Designing a minibinder against a clostridial rubredoxin

The surface that the binder covers is mostly helical, with nonpolar side chains lying among charged and polar ones, and it extends to a tryptophan and a glycine at the end of the target's chain. The target is a rubredoxin from Clostridia, and the binder is a helical protein of 92 residues.

Target sequence: MWKCTVCGYVHDGDEAPERCPKCGVPKEKFERLPEEKANPIERSRFTNQLLAALMGYAEELEAIADEGLEDNLDPGCKGVFTYVKRFAREMGQMAKAEIQAHIQKGKWG

Starting binder: ASIVEILDALISENNELLRRFVRTGDEAIKEEFKGKLRQYYQLMNRTPEQIERFLETPQMKEFFRIAKEAGNNPQALRELQRLLIEFLRTPA

Predicted complex (target, then binder):
């Protein structure tokens, strides 16, 4: 596993690429990651995808709740959509906070 | 902008483009959605080769067919929601 020292792009493999596909710097600008740094990156990839998915679902749930509150059929529906809007907003913010923590702890790449 | 801010913006733009495609069936909006989806997967460290392979799958083609129908068909809308969950569970 290799990391671009200029832009932070992570390359999987035994060799650094001839050029960084993100920023275009040459192979010499890559550093090999020791196992202590590579393992947290690889282990976190699936979880990070699930957290990003929760950000997307949170936005869609909030949109559904807003449509339901606008429709305003009855007090029971108002209760449901009020709950969903708050829950979805909290879920999205929790997912964002966790991804940010992963990036700061070297669990991203 | 931070990685989280870029990710959040891409997710919001993709959700909006999908809603517009469902409403209009506009093929230009579909291509714009694919462009944003490429940026999303690049941020999630997928190679261009992996991304193009995913976009050309029968499942992805079926997703766009169902999305185009979902504006006029409640059953297609439910199937679209199921496919969105399925795609997020199979990242590689």
């Amino acid at each position: 596993m290799w990391k671009c020292t200029v832009c932070g792009y992570v390359h999987d493999g035994d060799e650094a690429p001839e050029r960084c596909p993100k920023c275009g710097v040459p192979k010499e600008k890559f550093e090999r990651l020791p196992e202590e740094k590579a393992n947290p990156i690889e282990r976190s990839r699936f979880t990070n995808q699930l957290l990003a998915a929760l950000m997307g679902y949170a936005e869609e749930l909030e949109a559904i709740a807003d449509e339901g509150l606008e429709d305003n059929l009855d007090p029971g529906c108002k209760g449901v959509f009020t709950y969903v809007k708050r829950f979805a907003r909290e879920m999205g913010q929790m997912a964002k906070a966790e991804i940010q923590a992963h990036i700061q702890k070297g669990k991203w790449g | 902008a931070s990685i989280v801010e870029i990710l959040d913006a891409l997710i919001s733009e993709n959700n909006e483009l999908l809603r517009r495609f469902v409403r209009t069936g506009d093929e230009a909006i579909k291509e714009e959605f694919k462009g944003k989806l490429r940026q999303y997967y690049q941020l999630m460290n997928r190679t261009p080769e992996q991304i193009e392979r995913f976009l050309e799958t029968p499942q992805m083609k079926e997703f766009f067919r169902i999305a185009k129908e979902a504006g006029n068909n409640p059953q297609a809308l439910r199937e679209l929601q199921r496919l969105l969950i399925e795609f997020l569970r199979t990242p590689a």

All structures and effects described here come from computation, not from experiment. Each design adds mutations to the best design so far and is compared with it. Mutated residues always belong to the binder, and they change in groups, so no single one can take the credit or blame.

Placing leucine at Val4, tryptophan at Ile11 and aspartate at Pro91 is predicted to compromise affinity. In the starting design, helix 1 sets Val4 against the target's Lys96, Ile99 and Gln100, and Ile11 against its Ala52 and Met55, while Pro91, in a loop, has no lasting contact. The variant cannot be placed reliably on the target. Perhaps the larger side chains crowd helix 1.

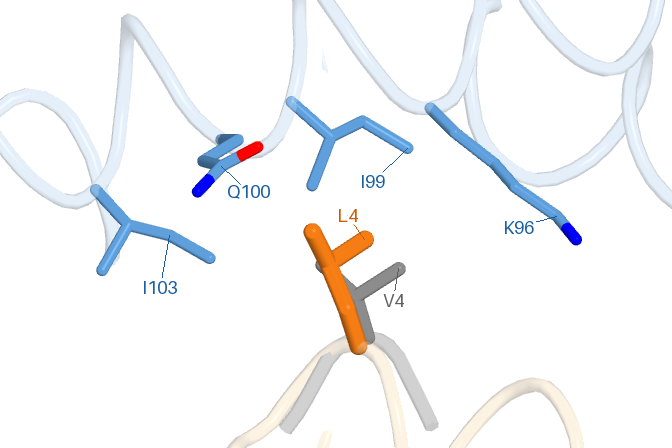
Leucine in place of Val4 near the target's Lys96, Ile99, Gln100 and Ile103, with the old side chain gray, the new one orange and target residues blue. Each close-up shows one of several predicted models, with close polar atoms joined by dashes; the text goes by what most predictions agree on, which may be fewer bonds.

For the design with lysine in place of Arg19, isoleucine in place of Tyr40 and leucine in place of Ile85, the computed strength of binding shrinks. Three helices are affected. Arg19 (helix 1) had a salt bridge to the target's Glu60, Tyr40 (helix 2) covered its Ala52, and Ile85 (helix 5) met its Tyr57 through packing and a backbone hydrogen bond. No dependable arrangement emerges, so the new contacts are unknown.

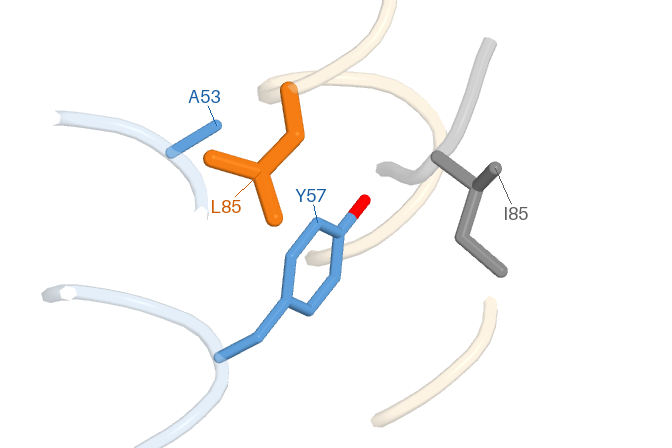
Leucine in place of Ile85, laid onto the earlier pose, with the target's Ala53 and Tyr57.

By the model's reckoning, the design with serine in place of Asp8 and phenylalanine in place of Tyr40 is a weaker binder than the best design so far. Asp8, in helix 1, lay against the target's Met55 and paired with its Lys96. Serine cannot form that salt bridge, and phenylalanine lacks the tyrosine hydroxyl. Either loss could matter, though the binding geometry is again uncertain.

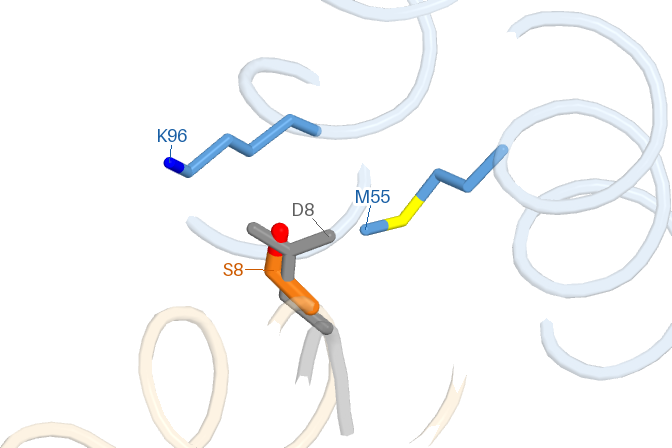
Serine in place of Asp8, with the target's Met55 and Lys96.

When glutamine replaces Asn73 and phenylalanine replaces Leu88, both in helix 5, the modelled complex is much tighter. Asn73 had no stable partner, but the longer glutamine reaches the target's Glu60 and hydrogen-bonds to it. Leu88 rested on the target's Ala53, whereas the new ring only brushes its Gln49. The binder's Leu77 now meets the target's Tyr57 and Glu60, and Arg19 adds a salt bridge to the target's Glu59, although Ser12 and Asn15 each give up a hydrogen bond. The gain may come from this wider resettling. Both mutations are carried forward.

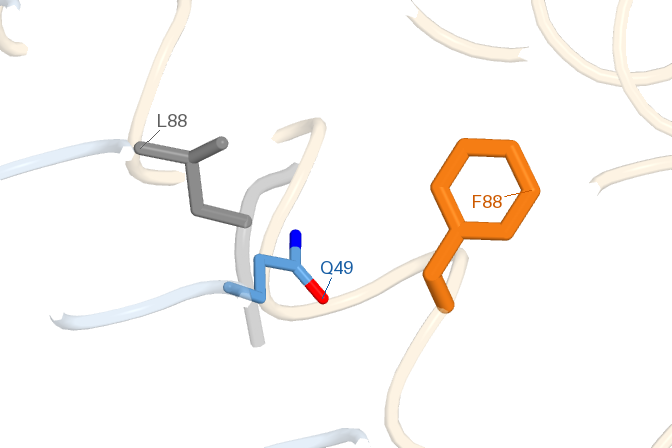
Phenylalanine in place of Leu88 near the target's Gln49, with the old binder laid onto the new pose.

Substituting valine for Ile11, glycine for Asn15 and isoleucine for Leu43 lowers the predicted affinity. Valine keeps the contact with the target's Met55 but loses its Ala52. Asn15, in helix 1, donated hydrogen bonds to the target's Glu59 and Gly56 backbone; glycine offers neither and is also a poor helix former. Position 43, in helix 2, grazes the target's Trp108 either way, so the helix 1 losses are the likelier cause.

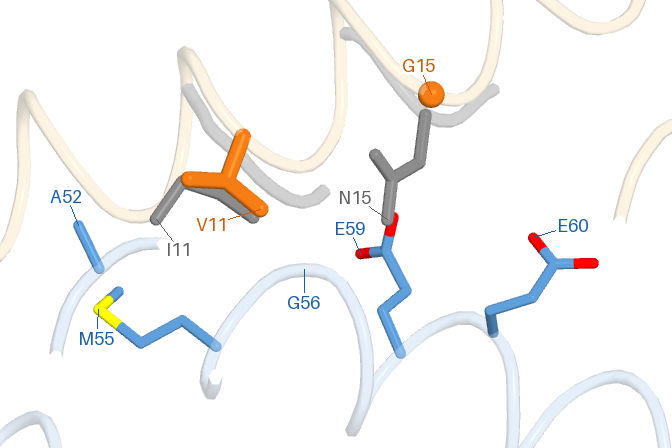
Valine in place of Ile11 and glycine in place of Asn15, with the target's Ala52, Met55, Gly56, Glu59 and Glu60.

With phenylalanine in place of Met60 and arginine in place of Ile66, the expected strength of binding grows. Both sit in helix 4 and have no persistent contact with the target before or after. The backbone of the binder's Leu43 gains a hydrogen bond to the target's Trp108, which suggests an indirect effect, but the contacts explain little. This becomes the best design so far.

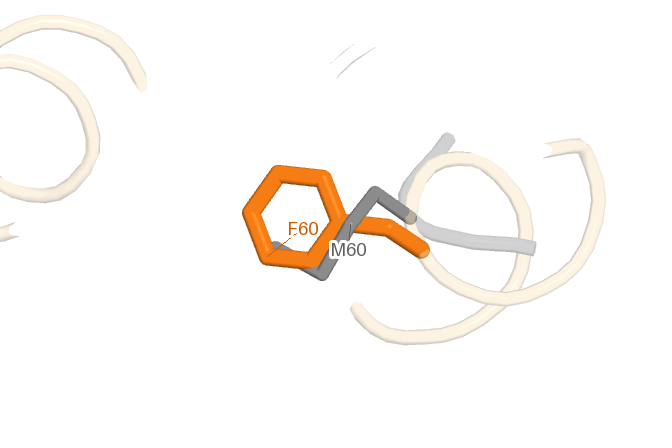
Phenylalanine in place of Met60, with no target residue close enough to be drawn.

The model rates the design with serine in place of Leu77 and methionine in place of Arg89, both in helix 5, as a weaker binder. Serine hydrogen-bonds to the target's Glu60 but gives up leucine's packing against that residue and Tyr57. Methionine keeps arginine's contact with the target's Phe46 and adds its Gln49. A hydrogen bond at position 77 may be a poor trade for nonpolar contact with an aromatic ring.

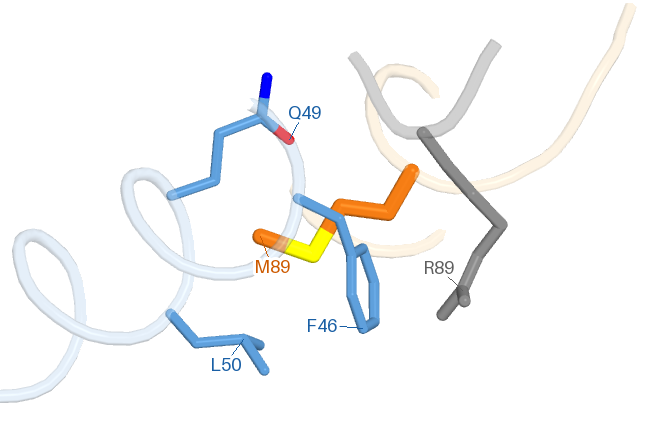
Methionine in place of Arg89, with the target's Phe46, Gln49 and Leu50.

When lysine replaces Arg23, glycine replaces Asn45 and isoleucine replaces Glu79, the predicted complex is weaker. Positions 23 (helix 1) and 79 (helix 5) stay clear of the target. Asn45, in the loop after helix 2, leaned on the target's Gly109, while glycine instead makes a backbone hydrogen bond to its Arg45. Helix 1 gains some contacts and loses others, leaving no clear cause.

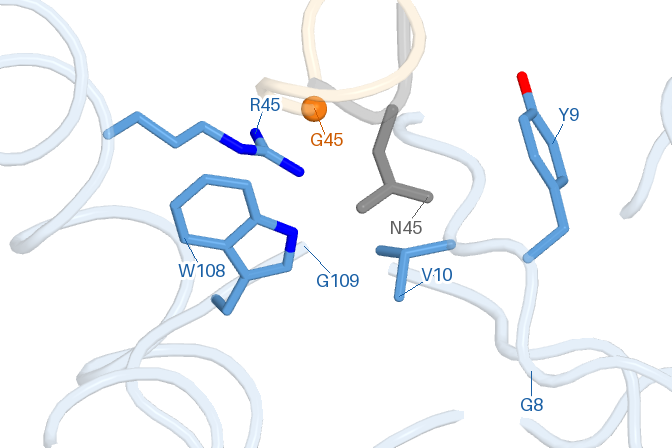
Glycine in place of Asn45, with the target's Tyr9, Arg45, Trp108 and Gly109.

Introducing asparagine in place of Gly35 and glycine in place of Asn45 compromises the computed affinity. Position 35, in helix 2, has no regular partner in either form, and Gly45 only skims the target's Arg45 and Gly109. The binder's Pro48 leaves the target's Pro21, but Leu7 and Met44 pick up packing. The contacts do not account for the decline.

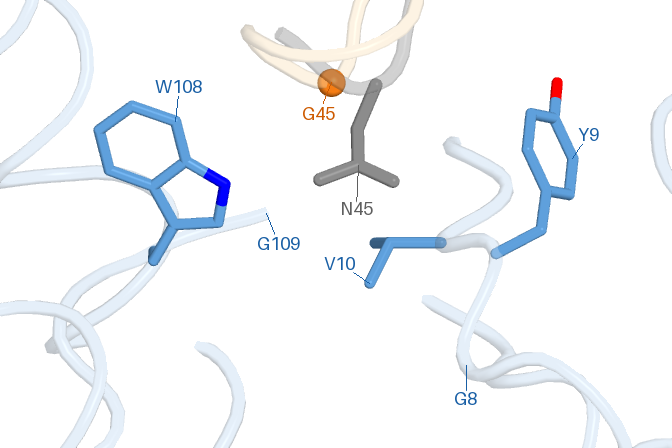
Glycine in place of Asn45, with the target's Tyr9, Val10, Trp108 and Gly109.

For the design with glutamate in place of both Arg19 and Ile85, and arginine in place of Gln81, predicted binding shrinks sharply. Arg19 bridged the target's Glu59 and Glu60. In helix 5, Gln81 lay on the target's Ala53 and Tyr57, and Ile85 on its Phe46 and Leu50. No trustworthy complex is found, but the chemistry suggests two problems: one new carboxylate would face two others, and the second would sit on a nonpolar patch.

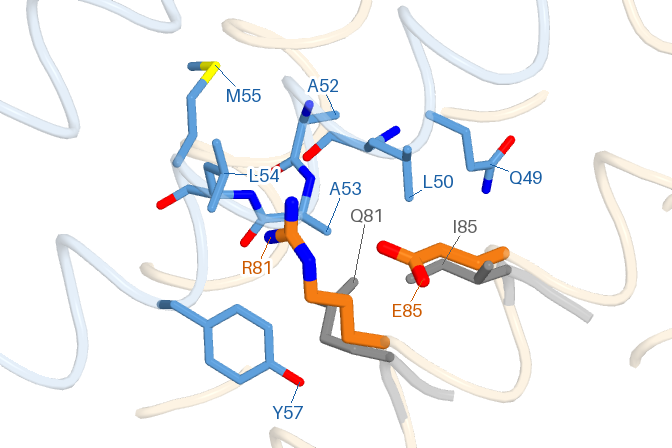
Glutamate in place of Ile85 and arginine in place of Gln81, laid onto the earlier pose, with the target's Leu50, Ala53 and Tyr57.

By the model's reckoning, the design with glutamate in place of Asp8 and valine in place of Leu77 is about as good a binder as the best design so far. Glutamate keeps the salt bridge to the target's Lys96 and adds a hydrogen bond to its Gln93. Valine still rests against the target's Tyr57 and Glu60. Preserving charge at one site and nonpolar character at the other seems sufficient, but neither mutation is retained.

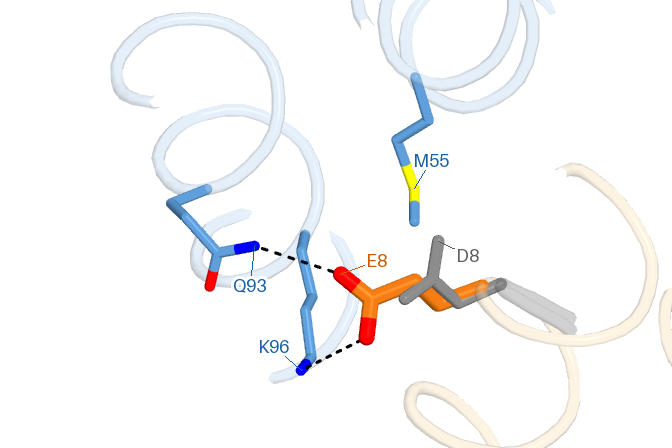
Glutamate in place of Asp8, with the target's Met55, Gln93 and Lys96.

When histidine replaces Tyr41, tyrosine replaces Ile85 and methionine replaces Phe88, the modelled complex is much weaker. Positions 41 (helix 2) and 88 lose their light touch on the target's Gln49. Tyr85 lies on the target's Gly56 and Tyr57, hydrogen-bonding to the glycine backbone, away from the Phe46 and Leu50 that isoleucine covered. Arg19 also loses its bridge to the target's Glu59. The bulky ring may force a less favorable seating.

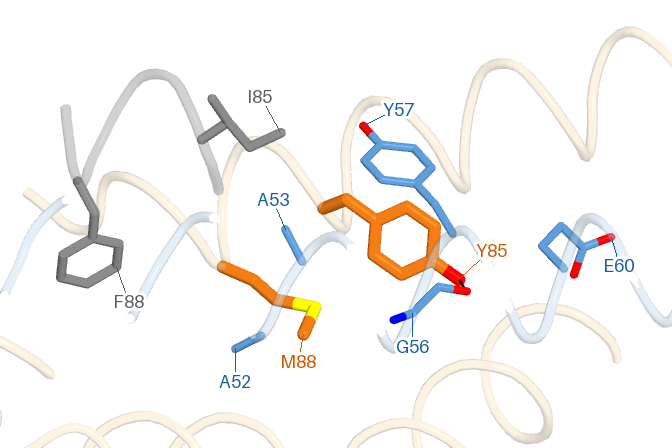
Tyrosine in place of Ile85 and methionine in place of Phe88, with the target's Ala53, Gly56 and Tyr57 and the old binder laid onto the new pose.

Putting tyrosine in place of Ile11 and leucine in place of Asn45 is expected to compromise affinity severely. These residues touched the target's Met55 and Gly109 respectively, and the variant has no well-defined position on the target. As with tryptophan earlier, an aromatic ring may be too large for position 11.

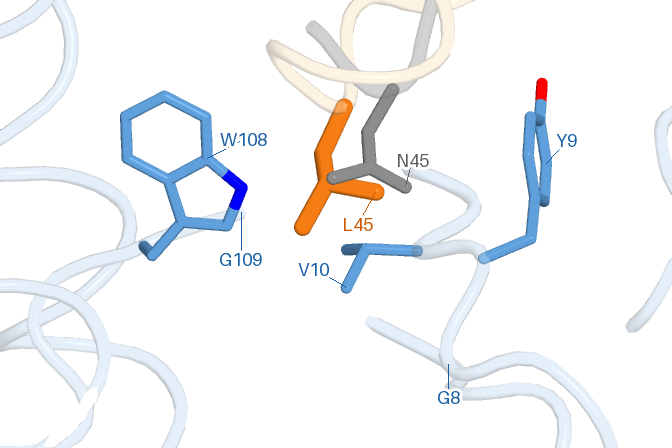
Leucine in place of Asn45, with the target's Tyr9, Val10, Trp108 and Gly109.

With leucine in place of Met44 and lysine in place of Thr47, the computed strength of binding persists at about the same level. Leu44, in helix 2, keeps the target's Trp108 and trades its Asn48 for Gln49 and Ala52. In the following loop, threonine grazed the target's Tyr9, whereas lysine forms a salt bridge with its Asp12. Exposed salt bridges often add little, and the Leu43 backbone hydrogen bond is lost. The mutations are not kept.

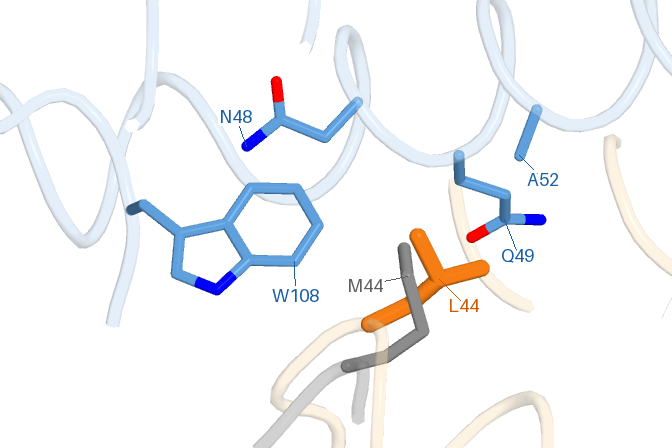
Leucine in place of Met44, with the target's Asn48, Gln49, Ala52 and Trp108.

The design with phenylalanine in place of both Val4 and Leu84, and asparagine in place of Leu77, is reckoned a weaker binder by the model. Phe4 reaches the target's Met55 but loses its Ile99, and the neighboring Asp8 stops packing against the target's Lys96. Asn77, like serine before it, hydrogen-bonds to the target's Glu60 and abandons its Tyr57, again suggesting that this site prefers a nonpolar residue. Position 84, in helix 5, remains marginal.

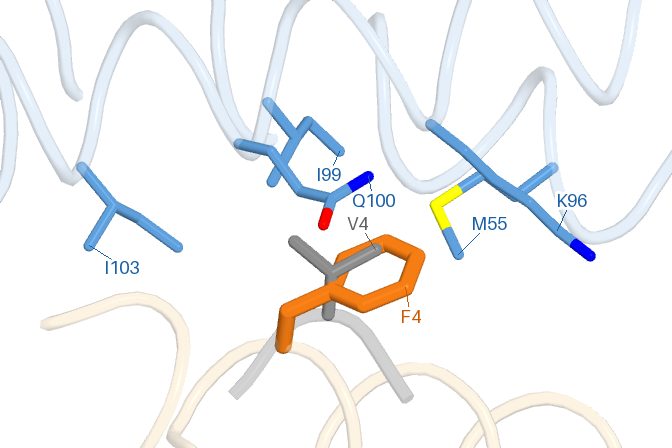
Phenylalanine in place of Val4, with the target's Met55, Lys96, Ile99 and Gln100.

When alanine replaces Asp8, lysine replaces Arg19 and methionine replaces Thr47, the predicted complex is far weaker. Its geometry is too uncertain to read. Thr47 was peripheral, but alanine removes the charge that paired with the target's Lys96, and lysine may span the target's Glu59 and Glu60 less well than arginine's broad guanidinium group.

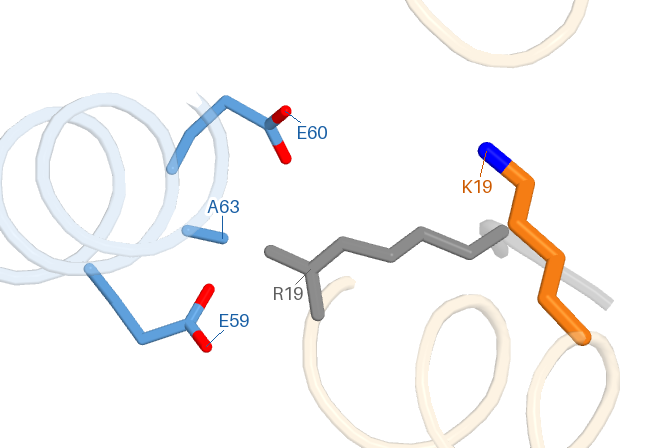
Lysine in place of Arg19, laid onto the earlier pose, with the target's Glu59, Glu60 and Ala63.

Exchanging Tyr41 for phenylalanine and Arg46 for isoleucine greatly reduces the predicted affinity. Tyr41 had only a glancing contact with the target's Gln49, and the loop residue Arg46 sat near a like charge, the target's Arg45. Removing that repulsion looks helpful, yet the model settles on no reliable complex. The old contacts do not explain this.

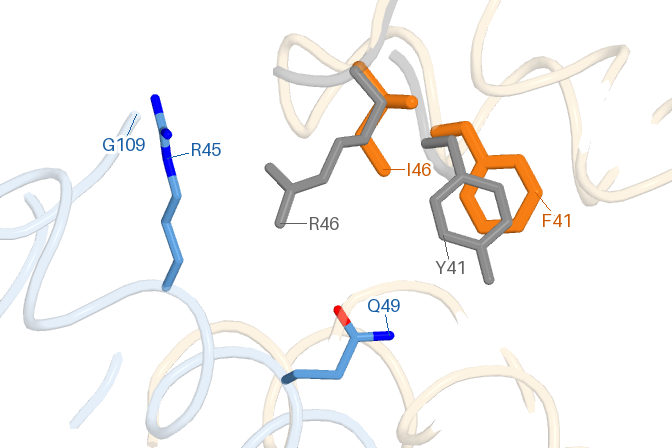
Isoleucine in place of Arg46 and phenylalanine in place of Tyr41, laid onto the earlier pose, with the target's Arg45, Gln49 and Gly109.

For the design with leucine in place of both Phe33 and Tyr41, and glycine in place of Asn45, the expected strength of binding grows. Neither leucine, both in helix 2, holds a contact with the target, and Gly45 only brushes its Asp12, Arg45 and Gly109. However, Tyr40 gains a hydrogen bond to the target's Gln49, Met44 reaches its Ala52, and Leu7 meets its Ile99. Gly45 also appeared in two designs predicted to bind less well, so the benefit may lie with the leucines or the combination. All three mutations are carried forward.

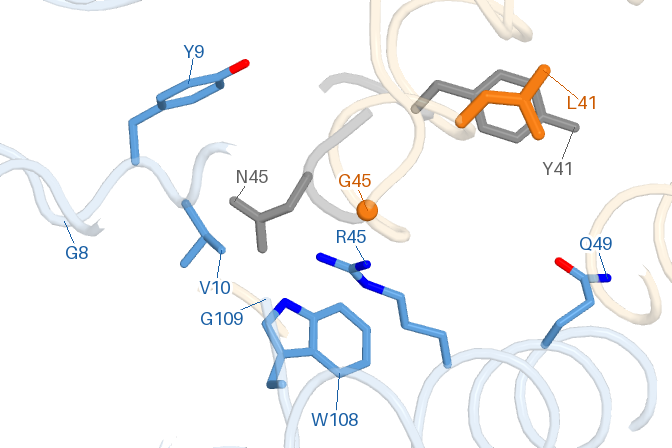
Glycine in place of Asn45 and leucine in place of Tyr41, with the target's Arg45, Gln49, Trp108 and Gly109.

By the model's reckoning, the design with isoleucine in place of Leu7 and glutamine in place of Arg89 is a weaker binder than the best design so far. In helix 1, position 7 shifts from the target's Ile99 to its Trp108. Glutamine still touches the target's Phe46 but, like methionine earlier, lacks arginine's charge. Branching near the backbone at 7 or the lost charge at 89 could be responsible.

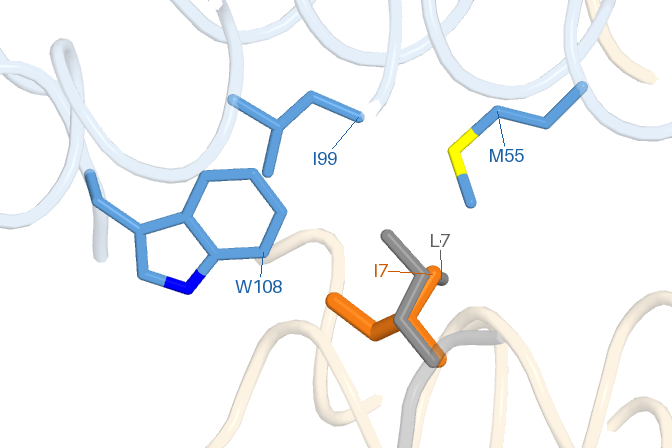
Isoleucine in place of Leu7, with the target's Met55, Ile99 and Trp108.

The best design overall therefore carries Leu33, Leu41, Gly45, Phe60, Arg66, Gln73 and Phe88. Its interface is modelled with confidence, and it is predicted to bind far better than the starting design.

Final binder: ASIVEILDALISENNELLRRFVRTGDEAIKEELKGKLRQYLQLMGRTPEQIERFLETPQFKEFFRRAKEAGNQPQALRELQRLLIEFFRTPA

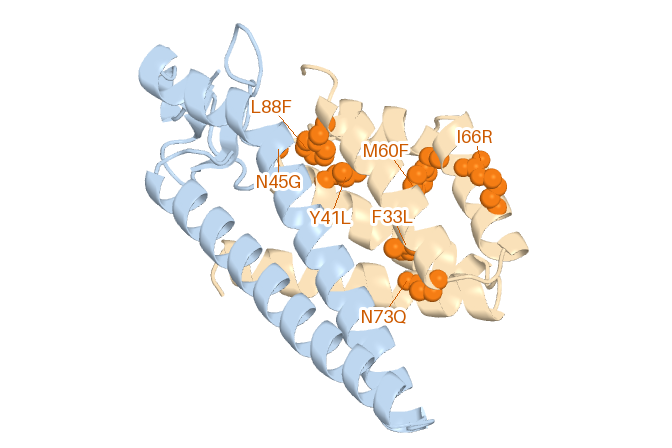
The whole final complex, with the target pale blue, the binder pale orange and side chains that differ from the start as orange spheres.

For this target, the predictions favor nonpolar packing flanked by complementary charges. Helix 1 presents Ile3, Val4, Leu7 and Ile11 to the target's Ala52, Met55, Ile99, Ile103 and Trp108. It also needs, apparently, an acid at position 8 for the target's Lys96, asparagine at 15 for its Gly56 and Glu59, and arginine at 19 for its Glu59 and Glu60. In helix 2, the predictions favor tyrosine at 40 for the target's Gln49 and Ala52, and methionine or leucine at 44 beside its Trp108. In helix 5, they favor glutamine at 73 for the target's Glu60, leucine or valine at 77 and glutamine at 81 against its Tyr57, and Ile85, Phe88 and Arg89 around its Phe46.

Bearing in mind that every mutation was tested in company, the predictions argue against larger side chains at 4 and 11, neutral ones at 8 and 89, polar ones at 77, and replacements for Arg19, Tyr40 or Ile85. They also favor exploring positions outside the interface, since two of the three improvements came from mutations with little or no direct contact with the target.